The target was ribosomal RNA small subunit methyltransferase G from Thermaceae: MKDPRLEAYVELLRRYGQTLDLASPRVLENPWPHLEAALAYAEPIPHGEAVLDVGSGGGLPGIPLAIARPDLEITLAEVRKRRAAFLELAVHHLGLTNVRVYNGDVRKWSGRVAYVTAQAVASFADVYRIVRHAARYPMVLISRKGADWEGEVAALGAEAFHVKPLGGGAYLVALRIERERV

The starting binder was a nanobody: EVQLVESGGGVVQPGGSLRLSCAASGFDFSDYNAYWYRQAAGIERELIASITTLGIAVGVDSVKGRFTISRDNSENTMYLQMNSLRAEDTGLYYCTAAKVGTPVRGPSEYLYWGQGTLVTVSS

A model of the two together, with the target as the first chain:
Amino acid sequence: MKDPRLEAYVELLRRYGQTLDLASPRVLENPWPHLEAALAYAEPIPHGEAVLDVGSGGGLPGIPLAIARPDLEITLAEVRKRRAAFLELAVHHLGLTNVRVYNGDVRKWSGRVAYVTAQAVASFADVYRIVRHAARYPMVLISRKGADWEGEVAALGAEAFHVKPLGGGAYLVALRIERERV
Amino acid sequence: EVQLVESGGGVVQPGGSLRLSCAASGFDFSDYNAYWYRQAAGIERELIASITTLGIAVGVDSVKGRFTISRDNSENTMYLQMNSLRAEDTGLYYCTAAKVGTPVRGPSEYLYWGQGTLVTVSS
């Protein structure tokens, strides 16, 4: 059975998604598989953690994650003002008391966090570069990846400890970075 | 002094319309997301509609398609256009606001509330 807040979130995405460029046309045409994939991000995250969702966009994976895991303290980071305004509207409308929105450049974010989610961001190496100033080690990066995920993990010199097939050639990959890297 | 003042309430027949206003003073309303709440007799205040600083807006399911929230930052004012009114819309309507980036967990966490404006839909 689906949480009513997920249904409400889908309605908001459909209403504003194209106008505010919140997600790709493919996601907006059929959001439910992407919400299911977003819920998979919860699996590698321990109870009670703080999470930074980089480039949150229309709230994937951050908002479904927040609904599924009210124990997490989630920051949705989004540089684009219109998208960040949508996120604030959604968080309030859905009653998500465990969520904050950061409208700004993640490289200037003053918080500290061990768990980072990212969707629609280029590579694990790019995500790390953006968030390394805020890292608490061991740091965990979690992202949806295609068939090339093993190369991305190897390029960072890290090890994936959680890999879940999502269908359609996609995987949810969590890797751990034990200490600061160059 | 920070103030929010609601106006525009009154008595209407079912199917009628009203336009509520929320005038803000003592702060820069353009930095604030704004909200309409409704309180029927014997019920806790319930969220009705929300609008961001950029005019992105939503109403709850019970008012969807009938109520439209809007704002005019140059006049420090927010509006609620209420159409196709029903008996269950009767209640005291409040406005409130929260600065952009401030998480709000429920009605008790808002710092600023108006006094309310009464809407009565009598059949």
């Amino acid at each position: 059975m689906k949480d009513p807040r997920l249904e409400a979130y889908v309605e908001l995405l459909r209403r504003y998604g194209q106008t505010l460029d919140l997600a790709s046309p493919r996601v907006l045409e059929n959001p439910w598989p992407h919400l299911e994939a977003a819920l998979a991000y919860a699996e590698p995250i321990p109870h009670g953690e703080a999470v930074l969702d980089v480039g949150s966009g229309g709230g994937l994976p951050g908002i479904p994650l927040a609904i599924a895991r009210p124990d997490l303290e989630i920051t949705l980071a989004e540089v684009r003002k219109r998208r960040a305004a949508f996120l604030e509207l959604a968080v309030h409308h859905l009653g998500l008391t465990n969520v904050r929105v950061y409208n700004g450049d993640v490289r200037k974010w003053s918080g500290r966090v061990a768990y980072v989610t990212a969707q629609a961001v280029a590579s694990f190496a790019d995500v790390y570069r953006i968030v390394r100033h805020a890292a608490r080690y061991p740091m965990v990066l979690i992202s949806r990846k295609g068939a090339d995920w093993e190369g991305e993990v190897a390029a960072l010199g890290a090890e994936a400890f959680h890999v879940k097939p999502l269908g359609g050639g996609a995987y949810l990959v969590a890797l751990r970075i034990e200490r600061e890297r160059v | 002094e920070v103030q929010l003042v609601e106006s525009g309430g009154g008595v209407v027949q079912p199917g009628g319309s009203l336009r509520l206003s929320c005038a803000a003073s003592g702060f820069d309303f353009s930095d604030y997301n704004a909200y309409w709440y409704r309180q029927a007799a014997g019920i806790e205040r319930e969220l009705i509609a929300s609008i961001t600083t950029l005019g992105i807006a939503v109403g709850v399911d019970s008012v969807k398609g009938r109520f439209t929230i809007s704002r005019d930052n140059s006049e420090n004012t927010m509006y609620l256009q209420m159409n196709s009114l029903r008996a269950e819309d009767t209640g005291l309507y409040y406005c409130t606001a929260a600065k952009v980036g401030t998480p709000v967990r429920g009605p008790s966490e808002y710092l600023y509330w108006g006094q309310g404006t009464l809407v009565t839909v009598s059949s």

Residues are numbered sequentially along each chain, without an antibody numbering scheme. All structures and binding outcomes described here were computed, and none was measured.

The site was largely helical. The target's L12, Y16, L20, A85 and L89 offered a hydrophobic surface to the nanobody's CDR2, while binder residues Y35, L47 and Y110 gathered around target H92. CDR3 reached target E88, T97 and R100. Each variant was made from the running best, initially the starting nanobody, and compared with it.

## Variant 1: position 35

The mutation Y to S at position 35 replaced a CDR1 ring that rested against target H92. Computed binding went down. S35 formed a hydrogen bond to H92, which apparently did not make up for the lost aromatic packing.

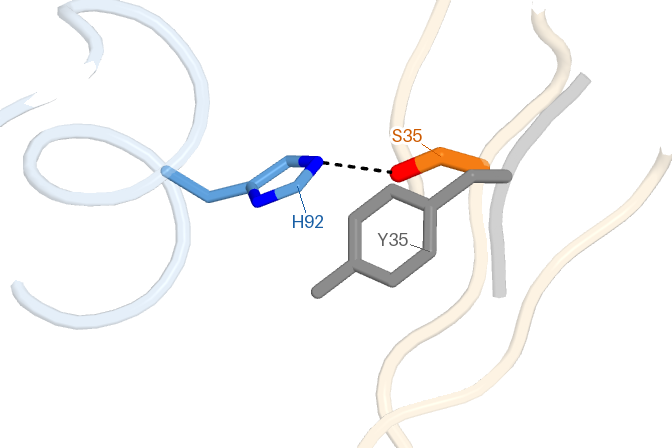
Y to S at position 35 beside target H92, with the old side chain in gray, the new one in orange and the target in blue. Throughout, dashed lines are the polar contacts of just the one model drawn; some don't hold up in repeat predictions, and the text doesn't count them.

## Variant 2: position 56

In CDR2, I to D at position 56 changed a residue lying against target Y16, L20 and A85. The predicted loss was large. The complex could not be modelled reliably, plausibly because a carboxylate is costly to bury in a hydrophobic patch.

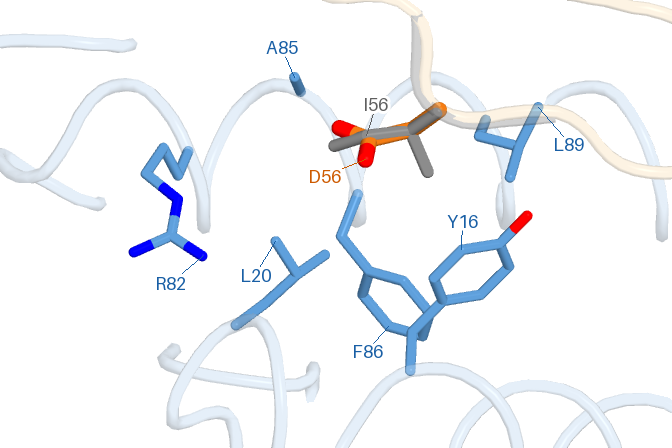
I to D at position 56, laid onto the earlier design's pose, with target Y16, L20, A85 and their neighbors.

## Variant 3: position 56

The same contacts with target Y16, L20 and A85 were at stake in I to W at position 56. This was predicted to diminish binding greatly, and no dependable binding geometry emerged. Hydrophobicity alone seemed insufficient, with the indole probably too bulky for the space.

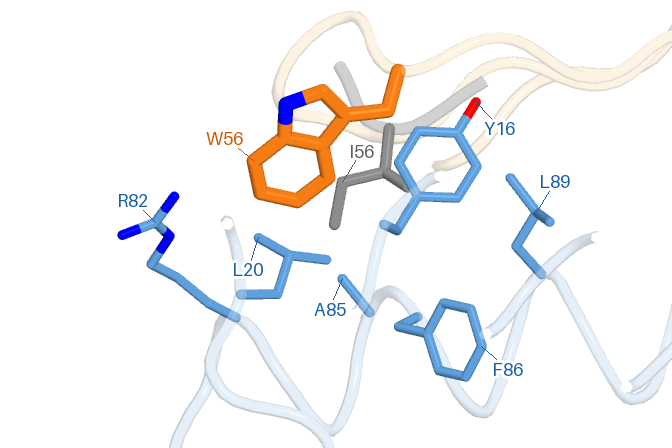
I to W at position 56 among target Y16, L20, A85 and F86.

## Variant 4: positions 35, 57 and 110

This variant combined Y to P at position 35, A to V at position 57 and Y to R at position 110. Y35 had packed against target H92, Y110 had hydrogen-bonded to it, and the A57 backbone had bonded to target Y16. A large predicted loss followed, with the nanobody's placement uncertain. Removing both rings from around H92 may have been responsible, although no mutation was tested alone.

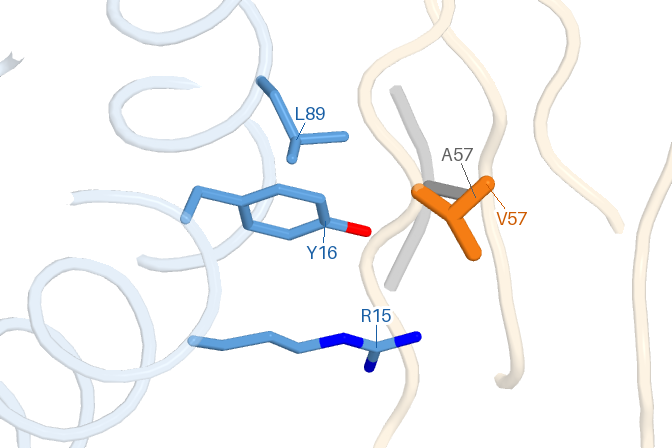
A to V at position 57, superposed on the earlier design's pose, with target R15, Y16 and L89.

## Variant 5: positions 35, 54 and 59

Y to R at position 35 came with L to I at position 54 and G to P at position 59. On the target, Y35 had contacted H92, L54 had lain along K81, R82 and A85, and G59 had grazed H93. Computed binding fell steeply, and the model gave no trustworthy contacts. A positive charge beside H92, altered branching or a constrained CDR2 backbone could each have contributed.

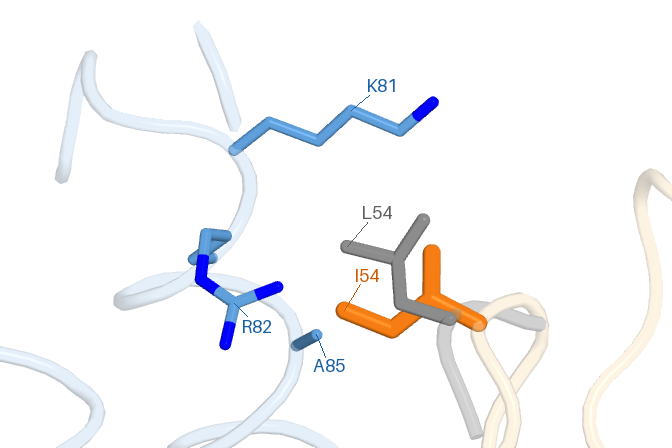
L to I at position 54 next to target K81, R82 and A85.

## Variant 6: position 100

In CDR3, V to P at position 100 altered a residue that only brushed target E88. The result was a predicted gain, and this variant became the running best. P100 made equally little contact, so the contacts did not explain the gain; its ring may have steadied the loop.

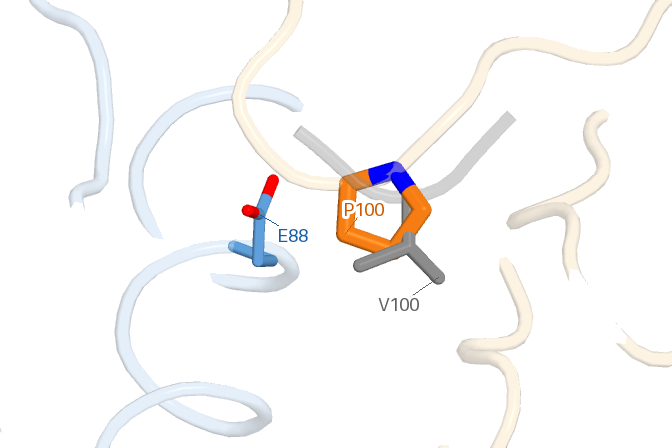
V to P at position 100 near target E88.

## Variant 7: positions 29, 52 and 100

F to L at position 29, T to V at position 52 and P to V at position 100 were made together. F29 had no stable target contact, T52 sat against target A85 and L89, and P100 skimmed E88. The combination was predicted to diminish binding sharply. V52 added packing against E88, while L29 stayed off the interface and V100 remained marginal. Giving up P100 probably contributed, given variant 6, but the other mutations' shares were unresolved.

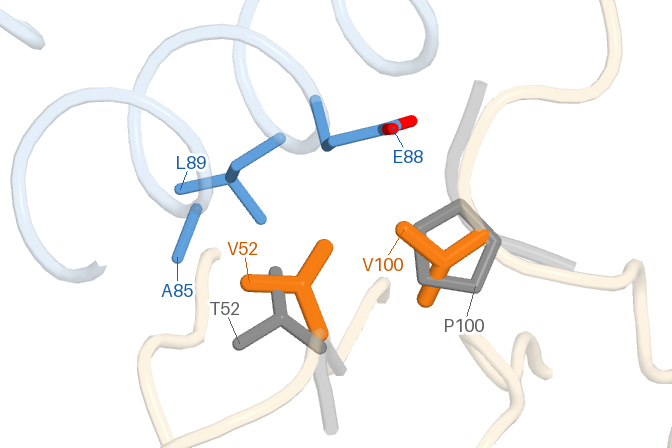
T to V at position 52 and P to V at position 100, with target A85, E88 and L89.

## Variant 8: position 104

V to F at position 104 enlarged a CDR3 residue that touched target V91, H92 and T97. Computed binding was essentially unchanged, and V104 was kept. F104 met H92, G95 and T97, and contacts gained elsewhere included a salt bridge from binder R105 to target E73. The position appeared to accept either hydrophobic side chain, with no net benefit from the added contacts.

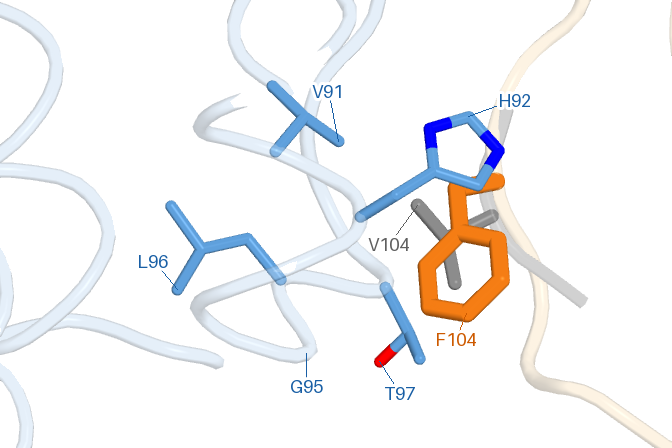
V to F at position 104 alongside target V91, H92, G95 and T97.

## Variant 9: positions 52, 58 and 100

Here T to V at position 52 accompanied V to S at position 58 and P to R at position 100. T52 had touched target A85 and L89, V58 had nestled among L12, L89 and H93, and P100 had just reached E88. The variant showed a large predicted loss. V52 again added E88, and R100 made only glancing contact with target E88 and N103. S58 kept L89 and hydrogen-bonded to H93 but lost L12. Reduced hydrophobic packing and the removal of P100 were both plausible causes.

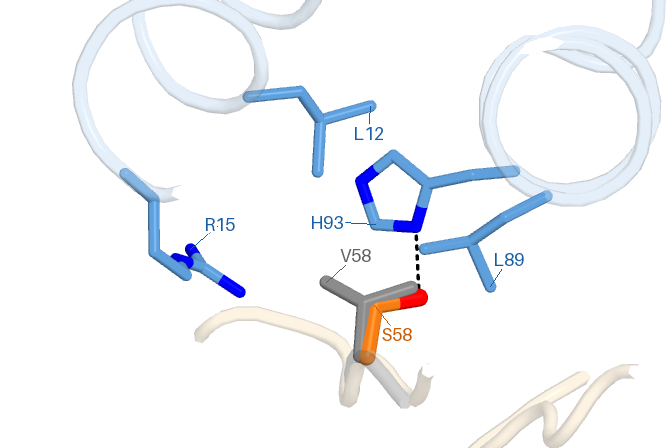
V to S at position 58 with target L12, R15, L89 and H93.

## Variant 10: position 52

T to S at position 52 removed a methyl group from a residue packed against target A85 and L89. It was predicted to boost binding greatly, and S52 joined P100 in the running best. S52 retained only L89. Binder N33 now touched L89 as well, while L47 packed against target H93 and S50 hydrogen-bonded to it. Meanwhile, binder L54 left target A85, and I56 and A57 lost contacts with Y16. The smaller side chain may have let the nanobody settle differently against the helix.

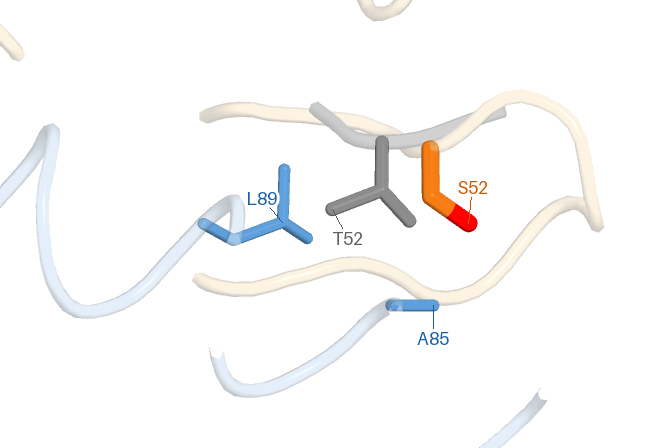
T to S at position 52 beside target A85 and L89.

## Variant 11: position 58

V to P at position 58 changed a residue that now contacted target Y16, L89 and H93. Computed binding dropped sharply. P58 kept Y16 and L89 but lost H93, and the hydrogen bonds from binder S50 to H93 and from the G59 backbone to target R15 disappeared. The rigid ring probably distorted this stretch of CDR2.

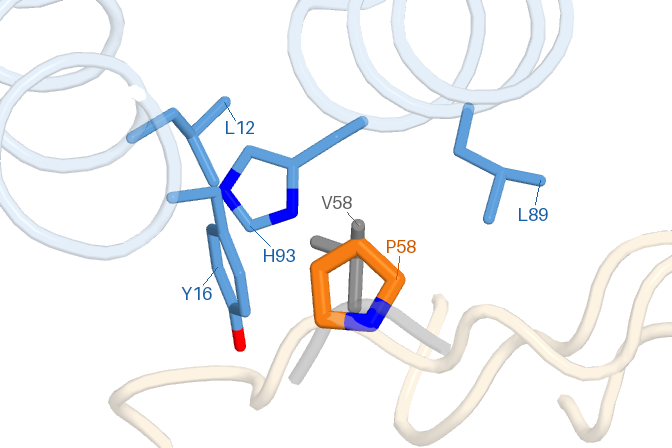
V to P at position 58 among target L12, Y16, L89 and H93.

## Variant 12: position 58

With V to Y at position 58, an aromatic ring replaced the side chain facing target Y16, L89 and H93. A large predicted loss resulted. Y58 reached target L12, R15, L89 and H93, but binder N33 and S52 both lost L89. Its bulk may have pushed these neighbors away from the helix.

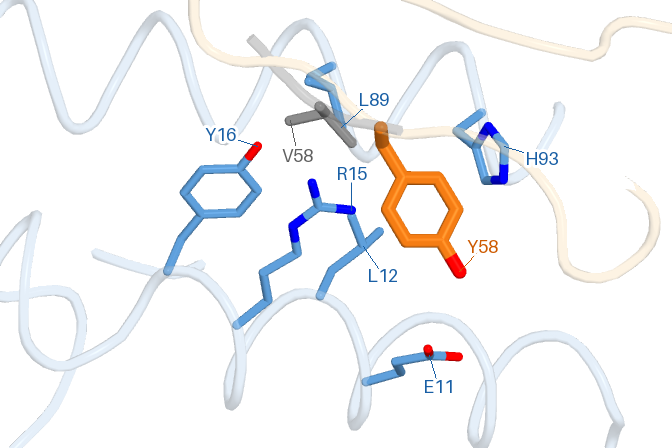
V to Y at position 58 with target L12, R15, Y16, L89 and H93.

## Variant 13: positions 52, 103 and 109

S to V at position 52 was combined with P to Q at position 103 and E to D at position 109. S52 had touched target L89 and P103 had touched R100, whereas E109 had no lasting target contact. Computed binding went up, and all three mutations entered the running best.

V52 packed against target A85, E88 and L89. Q103 hydrogen-bonded to target E73 and the T97 backbone while lying against V99 and R100, and D109 stayed off the interface. Binder L54 regained A85 and I56 met Y16 and F86, while the contacts that N33, L47 and S50 had gained in variant 10 were lost. Both the new hydrogen bonds and the CDR2 packing may have helped. The result also suggested that V52 was acceptable in a suitable context, despite variants 7 and 9.

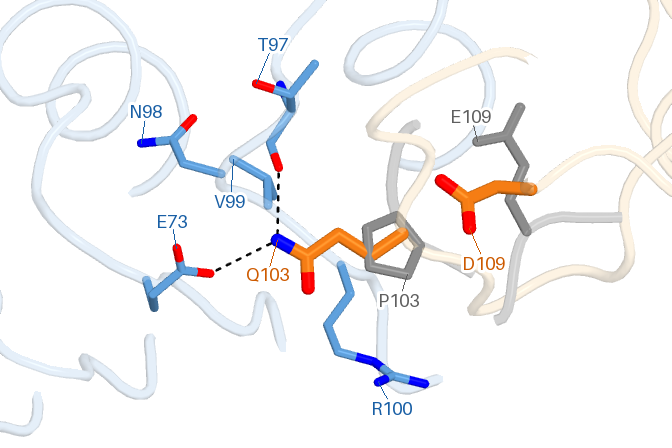
P to Q at position 103 and E to D at position 109, with target E73, T97, V99 and R100.

## Variant 14: position 52

V to W at position 52 enlarged the residue seated against target A85, E88 and L89. This was predicted to diminish binding severely, leaving no credible docking arrangement. A space that had accommodated S, T and V was probably too tight for an indole.

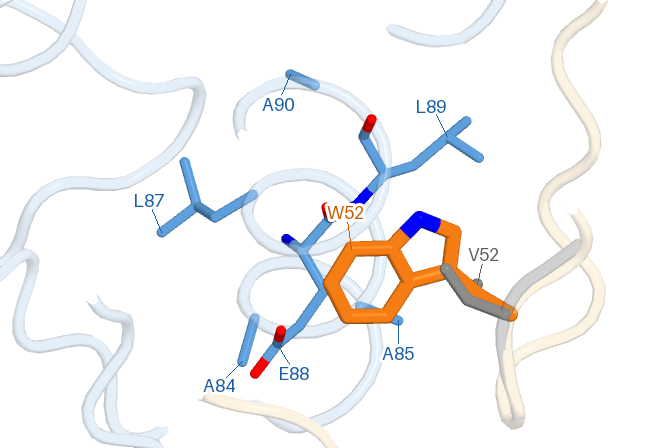
V to W at position 52, laid onto the earlier design's pose, near target A85, E88 and L89.

## Variant 15: position 103

Q to P at position 103 removed the side chain that bonded to target E73 and T97 and packed against V99 and R100. The reversal gave a predicted loss. P103 touched only R100, and binder Y37 and Y110 each lost a contact with target H92. This isolated one mutation from variant 13 and supported a contribution from Q103, probably through its amide hydrogen bonds.

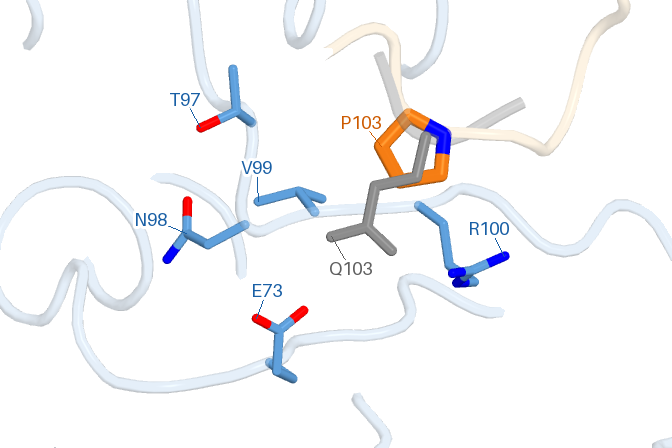
Q to P at position 103 beside target E73, T97, V99 and R100.

## The resulting design and the target's preferences

Variant 13 was the best overall, with a large predicted gain over the start. It carried V52, P100, Q103 and D109, and its interface was modelled with confidence.

Its sequence was: EVQLVESGGGVVQPGGSLRLSCAASGFDFSDYNAYWYRQAAGIERELIASIVTLGIAVGVDSVKGRFTISRDNSENTMYLQMNSLRAEDTGLYYCTAAKPGTQVRGPSDYLYWGQGTLVTVSS

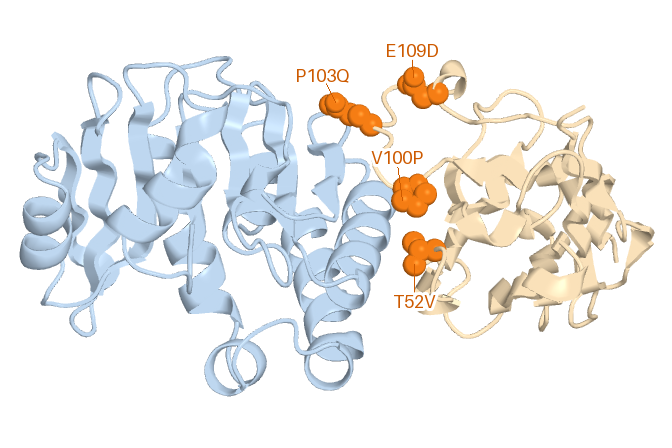
The final complex, with the target in pale blue, the binder in pale orange and side chains that differ from the start as orange spheres.

The predictions favored aliphatic CDR2 side chains against the target's helices: L54 along K81, R82 and A85, I56 against Y16, A85, F86 and L89, and V58 among L12, L89 and H93. Position 52 suited a small residue, with S preferred to T in a direct comparison and V present in the best combination. Around target H92, the models favored keeping the Y35 ring, accompanied by binder Y37, L47 and Y110. In CDR3, they favored P100 and a hydrogen-bonding Q103 facing target E73 and T97, while position 104 accepted V or F and the value of D109 remained unknown.

The predictions argued against a negative charge at position 56, large aromatic residues at 52, 56 or 58, P at 58, and trading the packing of Y35 for a small polar contact.